The target was the FeS cluster biogenesis domain-containing protein from Fundicoccus ignavus.

Target sequence: MMELTFTEAAVSALSERHAVNQLSLFYDAGTEVCACANSGVFRLIANDNNDPYDTIIDTNLGQVKAQGWAMIYLDAHNVIDYSSDRHSFVLKSERGFLNLNLSLKVLPNETVASK

Starting nanobody binder sequence: QVQLVETGGGLVQAGGSLRLSCAASGNLPSSYVRGWFRQAPGKQRELVAAIAPLGQTNYADSVKGRFTISRDNTKGSVYLQMNSLKPEDTAVYYCAAGTSFTSEEAYRYWGRGTQVTVSS

This is the structural model for those sequences.
């Protein structure tokens, strides 16, 4: 089973941003134009109530939704950390850094929208 | 060193309730998941409930709606409130802490277990 773990620094950073629910690891397959063909980037999304995800990653923060086809871009042991020097999350693995600037997008809390 | 200690087990009639407590001592990482497993005689140990550092919970289907896991961040304690108990809930209950929600192999620290017996 592929593993994904958040460091204590990443947990603290998520808590500070109130990004604690319904996490998804979203692979953005890239832009439509530039030399980013075959290149995409992972992003974190919080409060993600969208349902296009077909895979669950079991983490120390709970189950994180993901796109099954994009799992080939991860390694066996993946870690999300927070770098205070970079002011950003980082995604790394046993082979090195997979994304030095892992963005976090916090979507609006949907439970409030009905009123 | 980290130690996990369960309390609250015992004998209870079917339909009754029990509350298990798990105290942690030592330097348990704050990023660890806390969970309850159980093992009935002759069966594999199974996850009953887990709670993540930021509050996400997970329950085995057989206990959903009857059991509630909670944590007290000030004491570092974890609780399992077990309501509407059935004889099939009879097992040794273990508290554990680890790096993943459902994978038993990722739970690094384990208590010694407490017996729960539900009589009909």
């Amino acid at each position: 089973m592929m593993e994904l773990t958040f460091t204590e620094a990443a947990v603290s950073a998520l808590s500070e941003r109130h990004a604690v629910n319904q996490l998804s690891l979203f692979y953005d397959a890239g832009t439509e134009v530039c030399a980013c063909a075959n290149s995409g980037v992972f992003r974190l999304i919080a409060n993600d109530n969208n349902d296009p995800y077909d895979t669950i990653i079991d983490t120390n923060l709970g189950q994180v939704k993901a796109q099954g086809w994009a799992m080939i871009y991860l390694d066996a042991h993946n870690v999300i950390d927070y770098s205070s020097d970079r002011h950003s999350f980082v995604l790394k693995s046993e082979r090195g850094f997979l994304n030095l600037n892992l963005s976090l997008k916090v979507l609006p809390n949907e439970t409030v929208a009905s009123k | 060193q980290v130690q996990l200690v369960e309390t609250g087990g015992g004998l209870v009639q079917a339909g009754g309730s029990l509350r298990l407590s798990c105290a942690a001592s030592g330097n348990l990482p704050s990023s660890y998941v806390r969970g309850w497993f159980r093992q009935a005689p002759g069966k594999q140990r199974e996850l009953v409930a887990a709670i993540a550092p930021l509050g996400q919970t997970n329950y085995a289907d057989s206990v959903k709606g009857r059991f509630t896991i909670s944590r007290d961040n000030t004491k570092g304690s974890v609780y399992l409130q077990m309501n509407s108990l059935k004889p099939e809930d009879t097992a040794v209950y273990y508290c554990a802490a680890g790096t993943s929600f459902t994978s038993e192999e990722a739970y690094r620290y384990w208590g010694r277990g407490t017996q729960v017996t539900v009589s009909s």

All structures and binding effects were computed rather than measured, and may be mistaken.

Once Thr102His was introduced, the predicted interaction between binder and target weakened. In CDR3, the binder's third recognition loop, Thr102 had packed against target Asp58 and hydrogen-bonded to it through both backbone and side chain. The variant could not be placed reliably on the target, possibly because a bulky ring could not replace the small hydroxyl group. The starting design remained the incumbent.

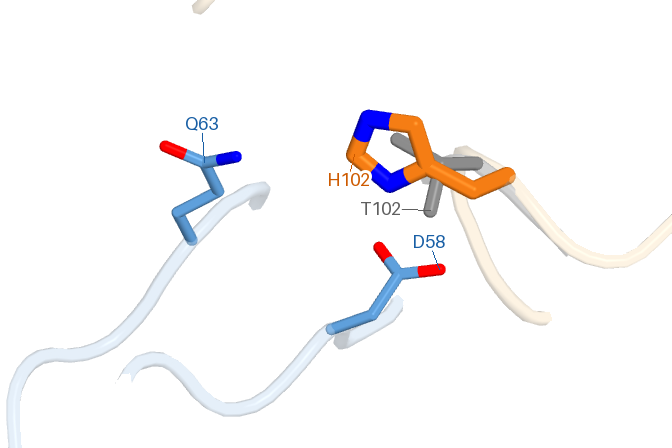
Thr102His beside target Asp58 and Gln63, with the old side chain gray, the new one orange and target residues blue. Dashes in these pictures mark polar contacts in a single prediction; the description keeps to bonds found in a majority of the models.

After Phe101Tyr, the binder showed a loss in predicted affinity relative to the incumbent. Phe101 in CDR3 had rested on target Gly62 while its backbone hydrogen-bonded to target Asp58 and Thr59. No dependable binding geometry emerged with tyrosine. Since only a hydroxyl was added, the site may have disfavored the extra length or polarity.

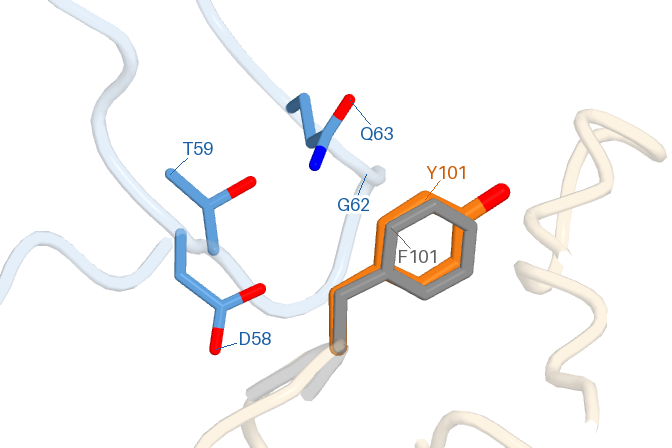
Phe101Tyr with target Asp58, Thr59 and Gly62.

What Ser31Tyr+Phe101Arg+Thr102Ala produced was weaker predicted binding. Ser31 in CDR1 had lain against target Glu8, with a backbone hydrogen bond to target Asn60, while binder Phe101 and Thr102 had engaged target Asp58. The new contacts were uncertain. Alanine necessarily removed the hydroxyl at 102, but that effect could not be separated from the others.

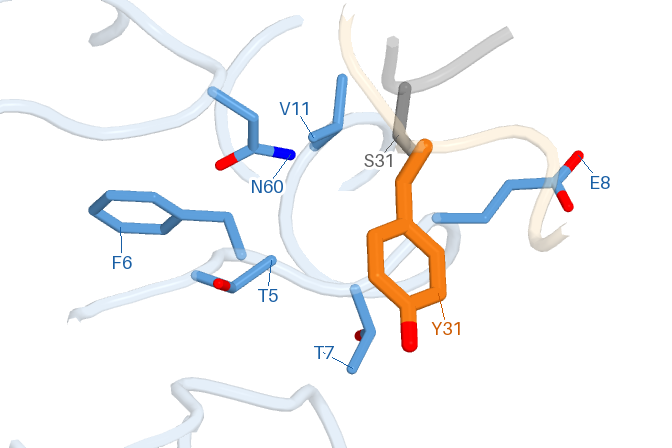
Ser31Tyr near target Glu8, Val11 and Asn60.

In silico, Ser30His+Val33Tyr+Ser103Lys lowered the expected affinity for the target. In CDR1, the Ser30 backbone had hydrogen-bonded to target Glu8 and Val33 had contacted target Asn60; Ser103 in CDR3 had only grazed target Asp58. All three replacements were larger, making crowding plausible, although the modelled complex was too uncertain to show it.

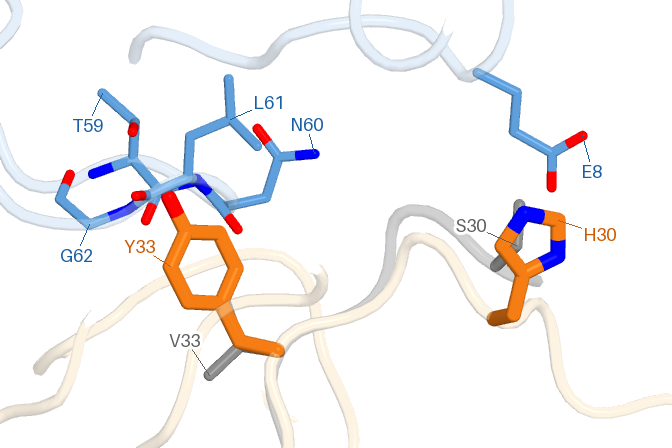
Val33Tyr and Ser30His overlaid on the incumbent's pose, near target Glu8 and Asn60.

In the Ser31Phe+Phe101Arg+Ser103Arg variant, the binder's predicted hold on the target was weaker. An aromatic ring replaced the small serine beside target Glu8, and two arginines entered the CDR3 segment facing target Asp58. No convincing arrangement was found, suggesting that positive charge near an acidic residue was not sufficient to offset the changes in shape.

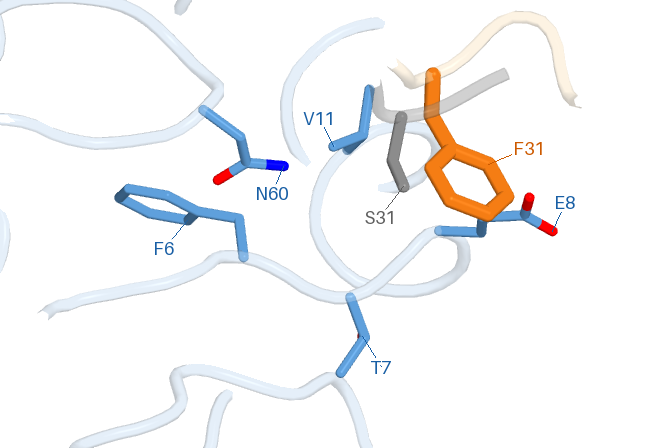
Ser31Phe superimposed on the incumbent's pose, with target Glu8, Val11 and Asn60.

Once Ser30Tyr+Ser31Trp+Leu54Tyr was introduced, the computed interaction weakened. Both binder serines had contacted target Glu8, and Leu54 in CDR2 had occupied a hydrophobic patch formed by target Val11, Val20 and Leu61. The variant's position was unresolved. The CDR1 rings may have been too large, or the hydroxyl at 54 poorly suited to nonpolar surroundings.

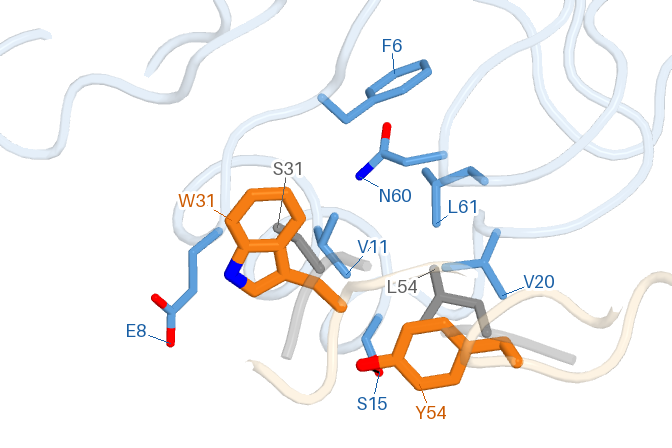
Leu54Tyr and Ser31Trp among target Glu8, Val11, Val20 and Leu61.

After Val33Ala+Leu54Phe, the binder showed a large gain in predicted affinity and became the incumbent. Phe54 kept the leucine's contacts with target Val11, Val20 and Leu61 and also reached Leu14 and Ser15 on the target helix. Binder Ala33 still touched target Asn60, and binder Ser31 gained packing against target Val11. The ring probably filled the hydrophobic patch more completely, and the smaller alanine may have allowed a closer approach, but neither substitution was tested alone.

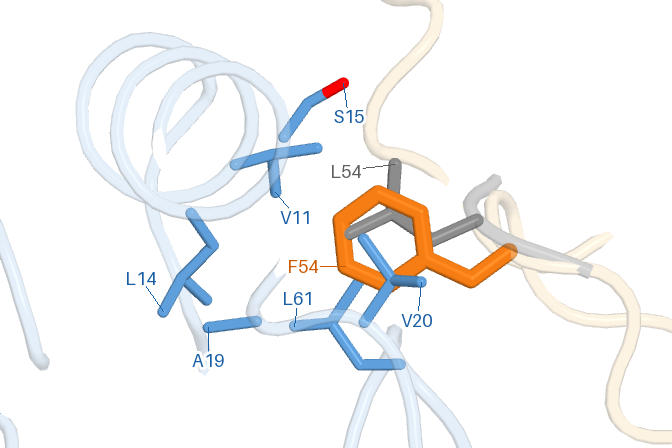
Leu54Phe with target Val11, Leu14, Ser15, Val20 and Leu61.

What Phe54Leu+Asn58Tyr+Ser103Arg produced was essentially unaltered predicted binding, and the incumbent was retained. Leu54 gave up target Leu14 and Ser15. Binder Asn58 had only brushed target Gln63, and its replacement found no stable partner. Arg103 kept the serine's backbone hydrogen bond to target Asp58, packed against target Met1 and Asp58, and formed a salt bridge with target Glu3. These additions may have compensated for the reduced packing at 54.

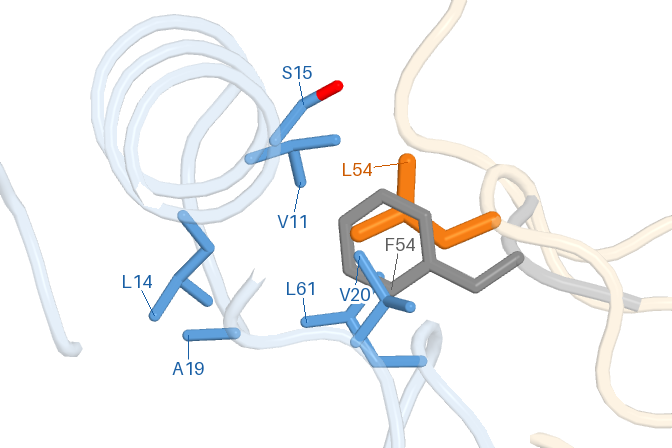
Phe54Leu with target Val11, Leu14, Ser15, Val20 and Leu61.

In silico, Pro53Val+Gln56Glu+Ser100Thr raised the expected affinity, and all three substitutions were carried forward. Pro53 in CDR2 had contacted only target Leu61; valine also reached target Val11 and Asn60 and formed a main-chain hydrogen bond with the latter. Removing proline frees a backbone amide and relaxes the loop, which may explain that bond. In CDR3, Thr100 preserved the hydrogen bond to target Asp58 and, with its extra methyl group, packed against target Asp58 and Thr59. Binder Glu56 reproduced the glutamine's contacts with target Gly62 and Gln63, while binder Phe54 lost target Ser15.

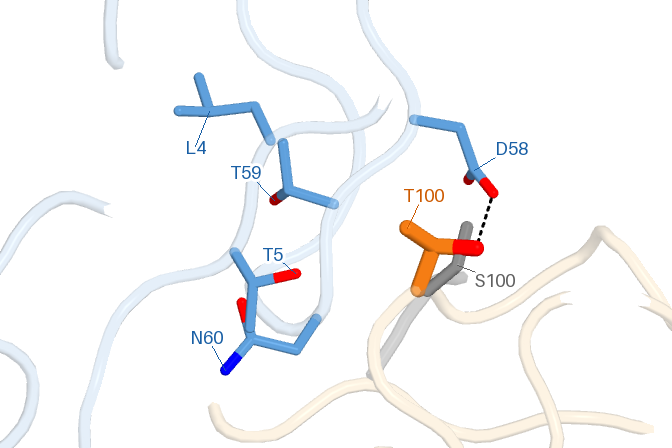
Ser100Thr beside target Asp58, Thr59 and Asn60.

In the Val53Thr+Phe54Ile+Gly98Gln variant, the modelled hold on the target was far weaker. Binder Val53 and Phe54 had both covered target Val11 and Leu61, whereas Gly98 in CDR3 had scarcely met target Asn60. The variant could not be positioned with confidence. Added polarity at 53, loss of the ring at 54 and a side chain where glycine had none were all possible causes.

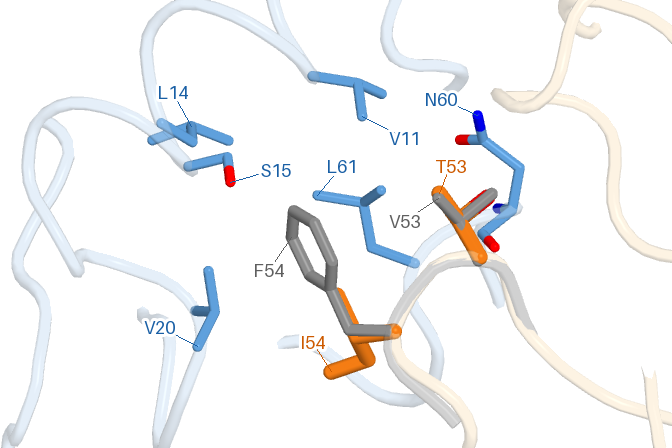
Phe54Ile and Val53Thr overlaid on the incumbent's pose, near target Val11, Val20 and Leu61.

Once Ala33Val+Thr100Arg+Ser103Arg was introduced, the predicted interaction weakened. Both arginines formed salt bridges with target Glu3, and Arg100 hydrogen-bonded to target Thr5, but the threonine's hydrogen bond to target Asp58 and packing against target Thr59 disappeared. Val33 contacted target Asn60 as alanine had. Elsewhere, binder Ser31 traded packing for hydrogen bonding with target Glu8, and binder Val53 lost its contact with target Val11 and its main-chain bond to target Asn60. The new charge pairs apparently did not repay the disturbed fit.

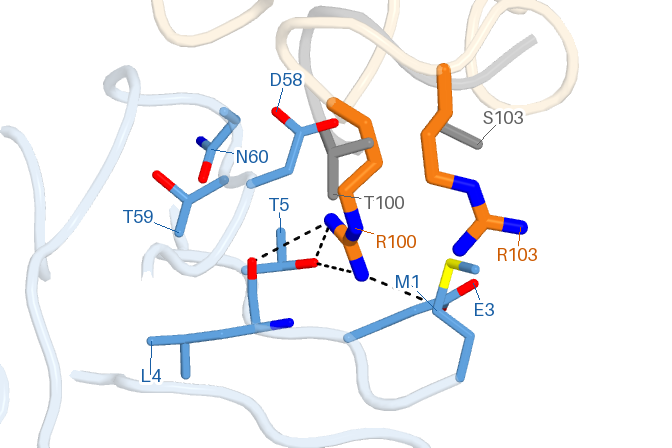
Thr100Arg and Ser103Arg with target Met1, Glu3, Thr5 and Asp58.

After Ser30Leu+Thr99Ala, the binder showed a loss in computed affinity relative to the incumbent. The Ser30 side chain had hydrogen-bonded to target Glu8, whereas leucine could do so only through its backbone. Ala99 in CDR3 kept the threonine's contacts with target Thr5 and Asn60. Binder Thr100 gained packing against target Glu3, while binder Val53 lost packing against target Asn60. The missing serine hydroxyl may have mattered, but these modest shifts did not clearly explain the result.

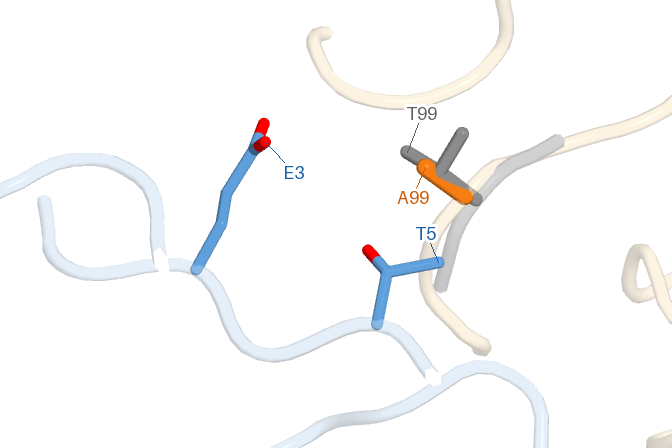
Thr99Ala beside target Glu3 and Thr5.

What Thr99Arg produced was tighter predicted binding, and this variant became the incumbent. Arginine retained the backbone hydrogen bonds to target Thr5 and Asn60, gave up packing against Thr5, and added a salt bridge with target Glu3. As the only substitution, it accounted for the gain, most likely because its long, positive side chain reached the acidic residue while the backbone stayed anchored.

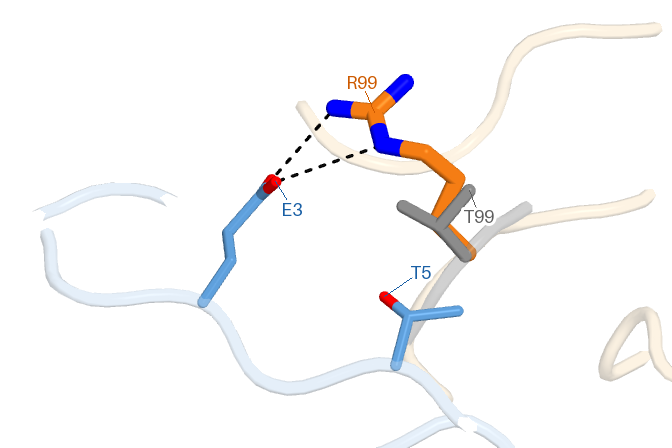
Thr99Arg beside target Glu3 and Thr5.

In silico, Phe54Tyr+Glu56Met+Phe101Tyr sharply lowered the expected affinity. Phe54 had sat among target Val11, Leu14, Val20 and Leu61, Glu56 had hydrogen-bonded to the backbone of target Gln63, and Phe101 had covered target Gly62. No trustworthy complex was obtained. The variant added hydroxyls to two nonpolar rings and removed a good hydrogen-bond acceptor at 56, any of which could have contributed.

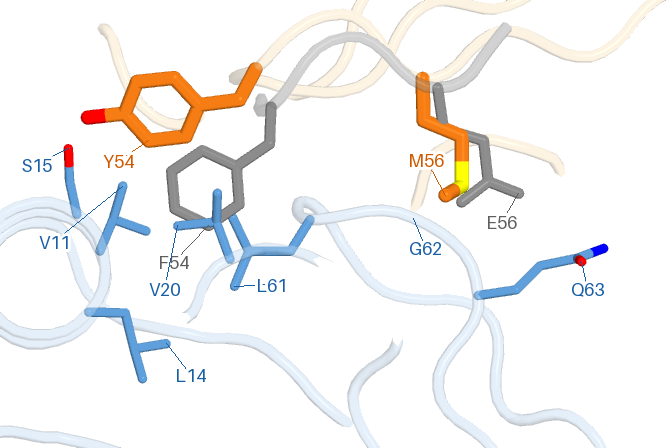
Phe54Tyr and Glu56Met near target Val11, Leu14, Leu61 and Gln63.

In the Ala52Leu+Phe54Tyr+Ser103Gln variant, the predicted hold on the target was much weaker. Ala52 in CDR2 had shared target Leu61 with binder Phe54, while Ser103 had made only marginal contact with target Asp58. The new contacts could not be assigned. Leucine may have overfilled the space at 52. Every variant containing Tyr54 had also fared worse, consistent with a cost for burying its hydroxyl, although it always came with other substitutions.

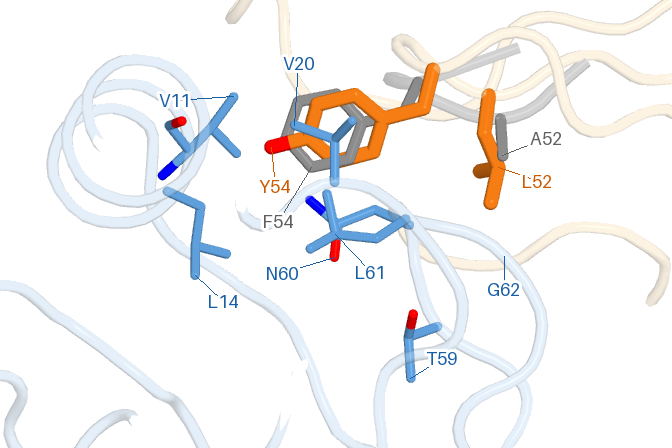
Phe54Tyr and Ala52Leu superimposed on the incumbent's pose, with target Val11, Val20 and Leu61.

Once Pro29Ser+Phe101Leu+Arg108Asp was introduced, the modelled interaction strengthened, giving a new incumbent. Pro29 in CDR1 had hardly reached target Glu8, whereas serine hydrogen-bonded to it. Leu101 preserved the backbone bonds to target Asp58 and Thr59 and the packing against target Gly62, so these did not require a ring. Binder Thr102 regained packing against target Asp58. Position 108 in CDR3 made no persistent target contact before or after. The new hydrogen bond offered a plausible explanation, but individual contributions were not separated.

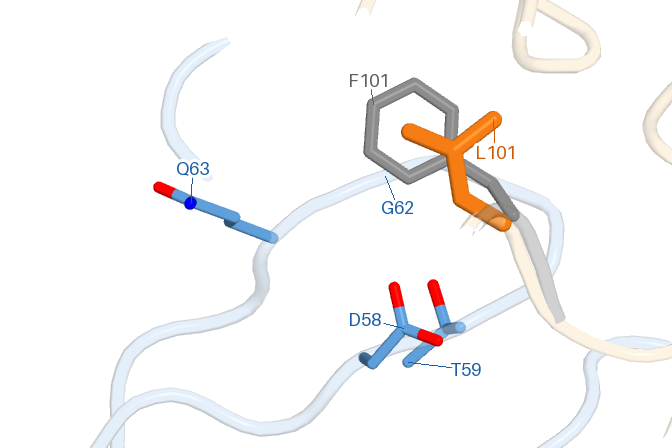
Phe101Leu with target Asp58, Thr59 and Gly62.

After Thr100Arg+Leu101Tyr, the binder showed a large loss in predicted affinity. Arg100 replaced the threonine's hydrogen bond to target Asp58 with salt bridges to target Glu3 and Asp58, and Tyr101 kept the leucine's contacts. Binder Arg99, however, lost its backbone bond to target Thr5. The contacts did not readily explain so large a decline. The adjacent arginines may have competed for target Glu3, and tyrosine at 101 had already been unfavorable alone.

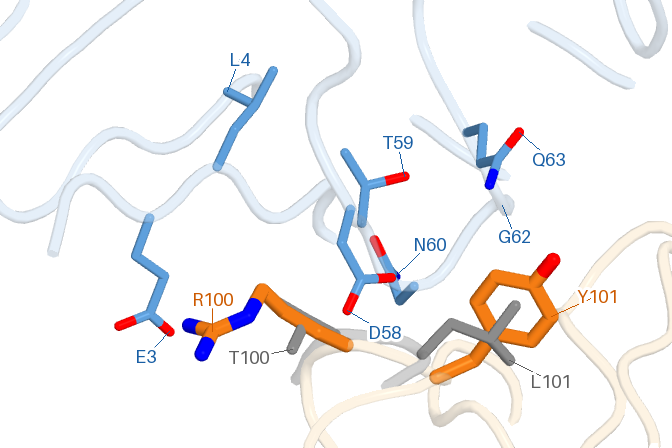
Thr100Arg and Leu101Tyr near target Glu3, Asp58, Thr59 and Gly62.

What Arg99Thr produced was far weaker predicted binding, so arginine was retained. Threonine still packed against target Thr5 and paired with the backbone of target Asn60, but the salt bridge to target Glu3 and the backbone bond to target Thr5 were gone. Neighboring binder Thr100 also lost its hydrogen bond to target Asp58 and its packing against target Glu3 and Thr59. Arg99 therefore appeared both to supply a charge pair and to help seat the adjoining loop.

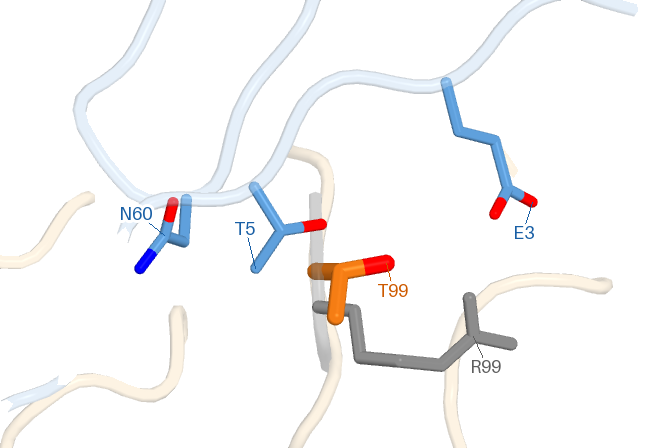
Arg99Thr with target Glu3, Thr5 and Asn60.

The best design overall carried Pro29Ser+Val33Ala+Pro53Val+Leu54Phe+Gln56Glu+Thr99Arg+Ser100Thr+Phe101Leu+Arg108Asp. It was predicted to bind far better than the starting design, and its interface was modelled with confidence.

Final binder sequence: QVQLVETGGGLVQAGGSLRLSCAASGNLSSSYARGWFRQAPGKQRELVAAIAVFGETNYADSVKGRFTISRDNTKGSVYLQMNSLKPEDTAVYYCAAGRTLTSEEAYDYWGRGTQVTVSS

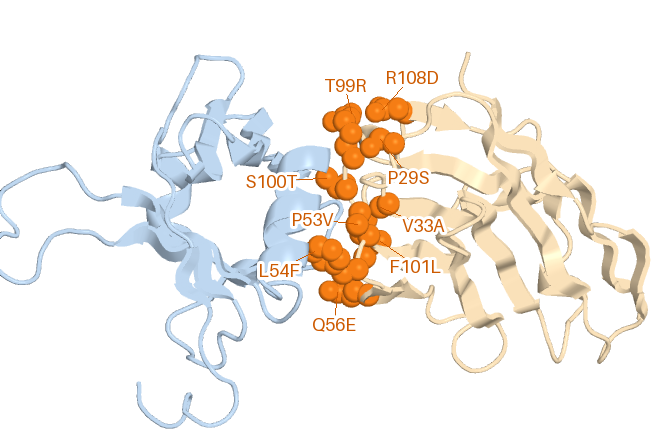
The whole final complex, with the target pale blue, the binder pale orange and side chains differing from the start as orange spheres.

Taken together, the predictions favored a CDR3 whose backbone hydrogen-bonded along target Asp58, Thr59 and Asn60. Arginine at binder position 99, paired with target Glu3, had the firmest support, having been both added and removed in isolation. The rest of that segment did best with compact side chains: threonines at 100 and 102 to hydrogen-bond with target Asp58, and nonpolar leucine at 101 over target Gly62.

In CDR2, the predictions favored hydrophobic Ala52, Val53 and Phe54 against the patch formed by target Val11, Leu14, Val20 and Leu61, with a hydrogen-bond acceptor at binder position 56 for the backbone of target Gln63. In CDR1, they favored small residues, with serines at 29 to 31 near target Glu8 and alanine at 33 beside target Asn60. These preferences came from combined substitutions and were less certain.

The predictions disfavored binder His102 and Tyr101 individually, as well as combinations containing aromatic residues at 30, 31 or 33, tyrosine at 54, or arginine at 100. Salt bridges alone were a poor guide: arginines at binder positions 99, 100 and 103 all reached target Glu3, but only Arg99 came with tighter predicted binding.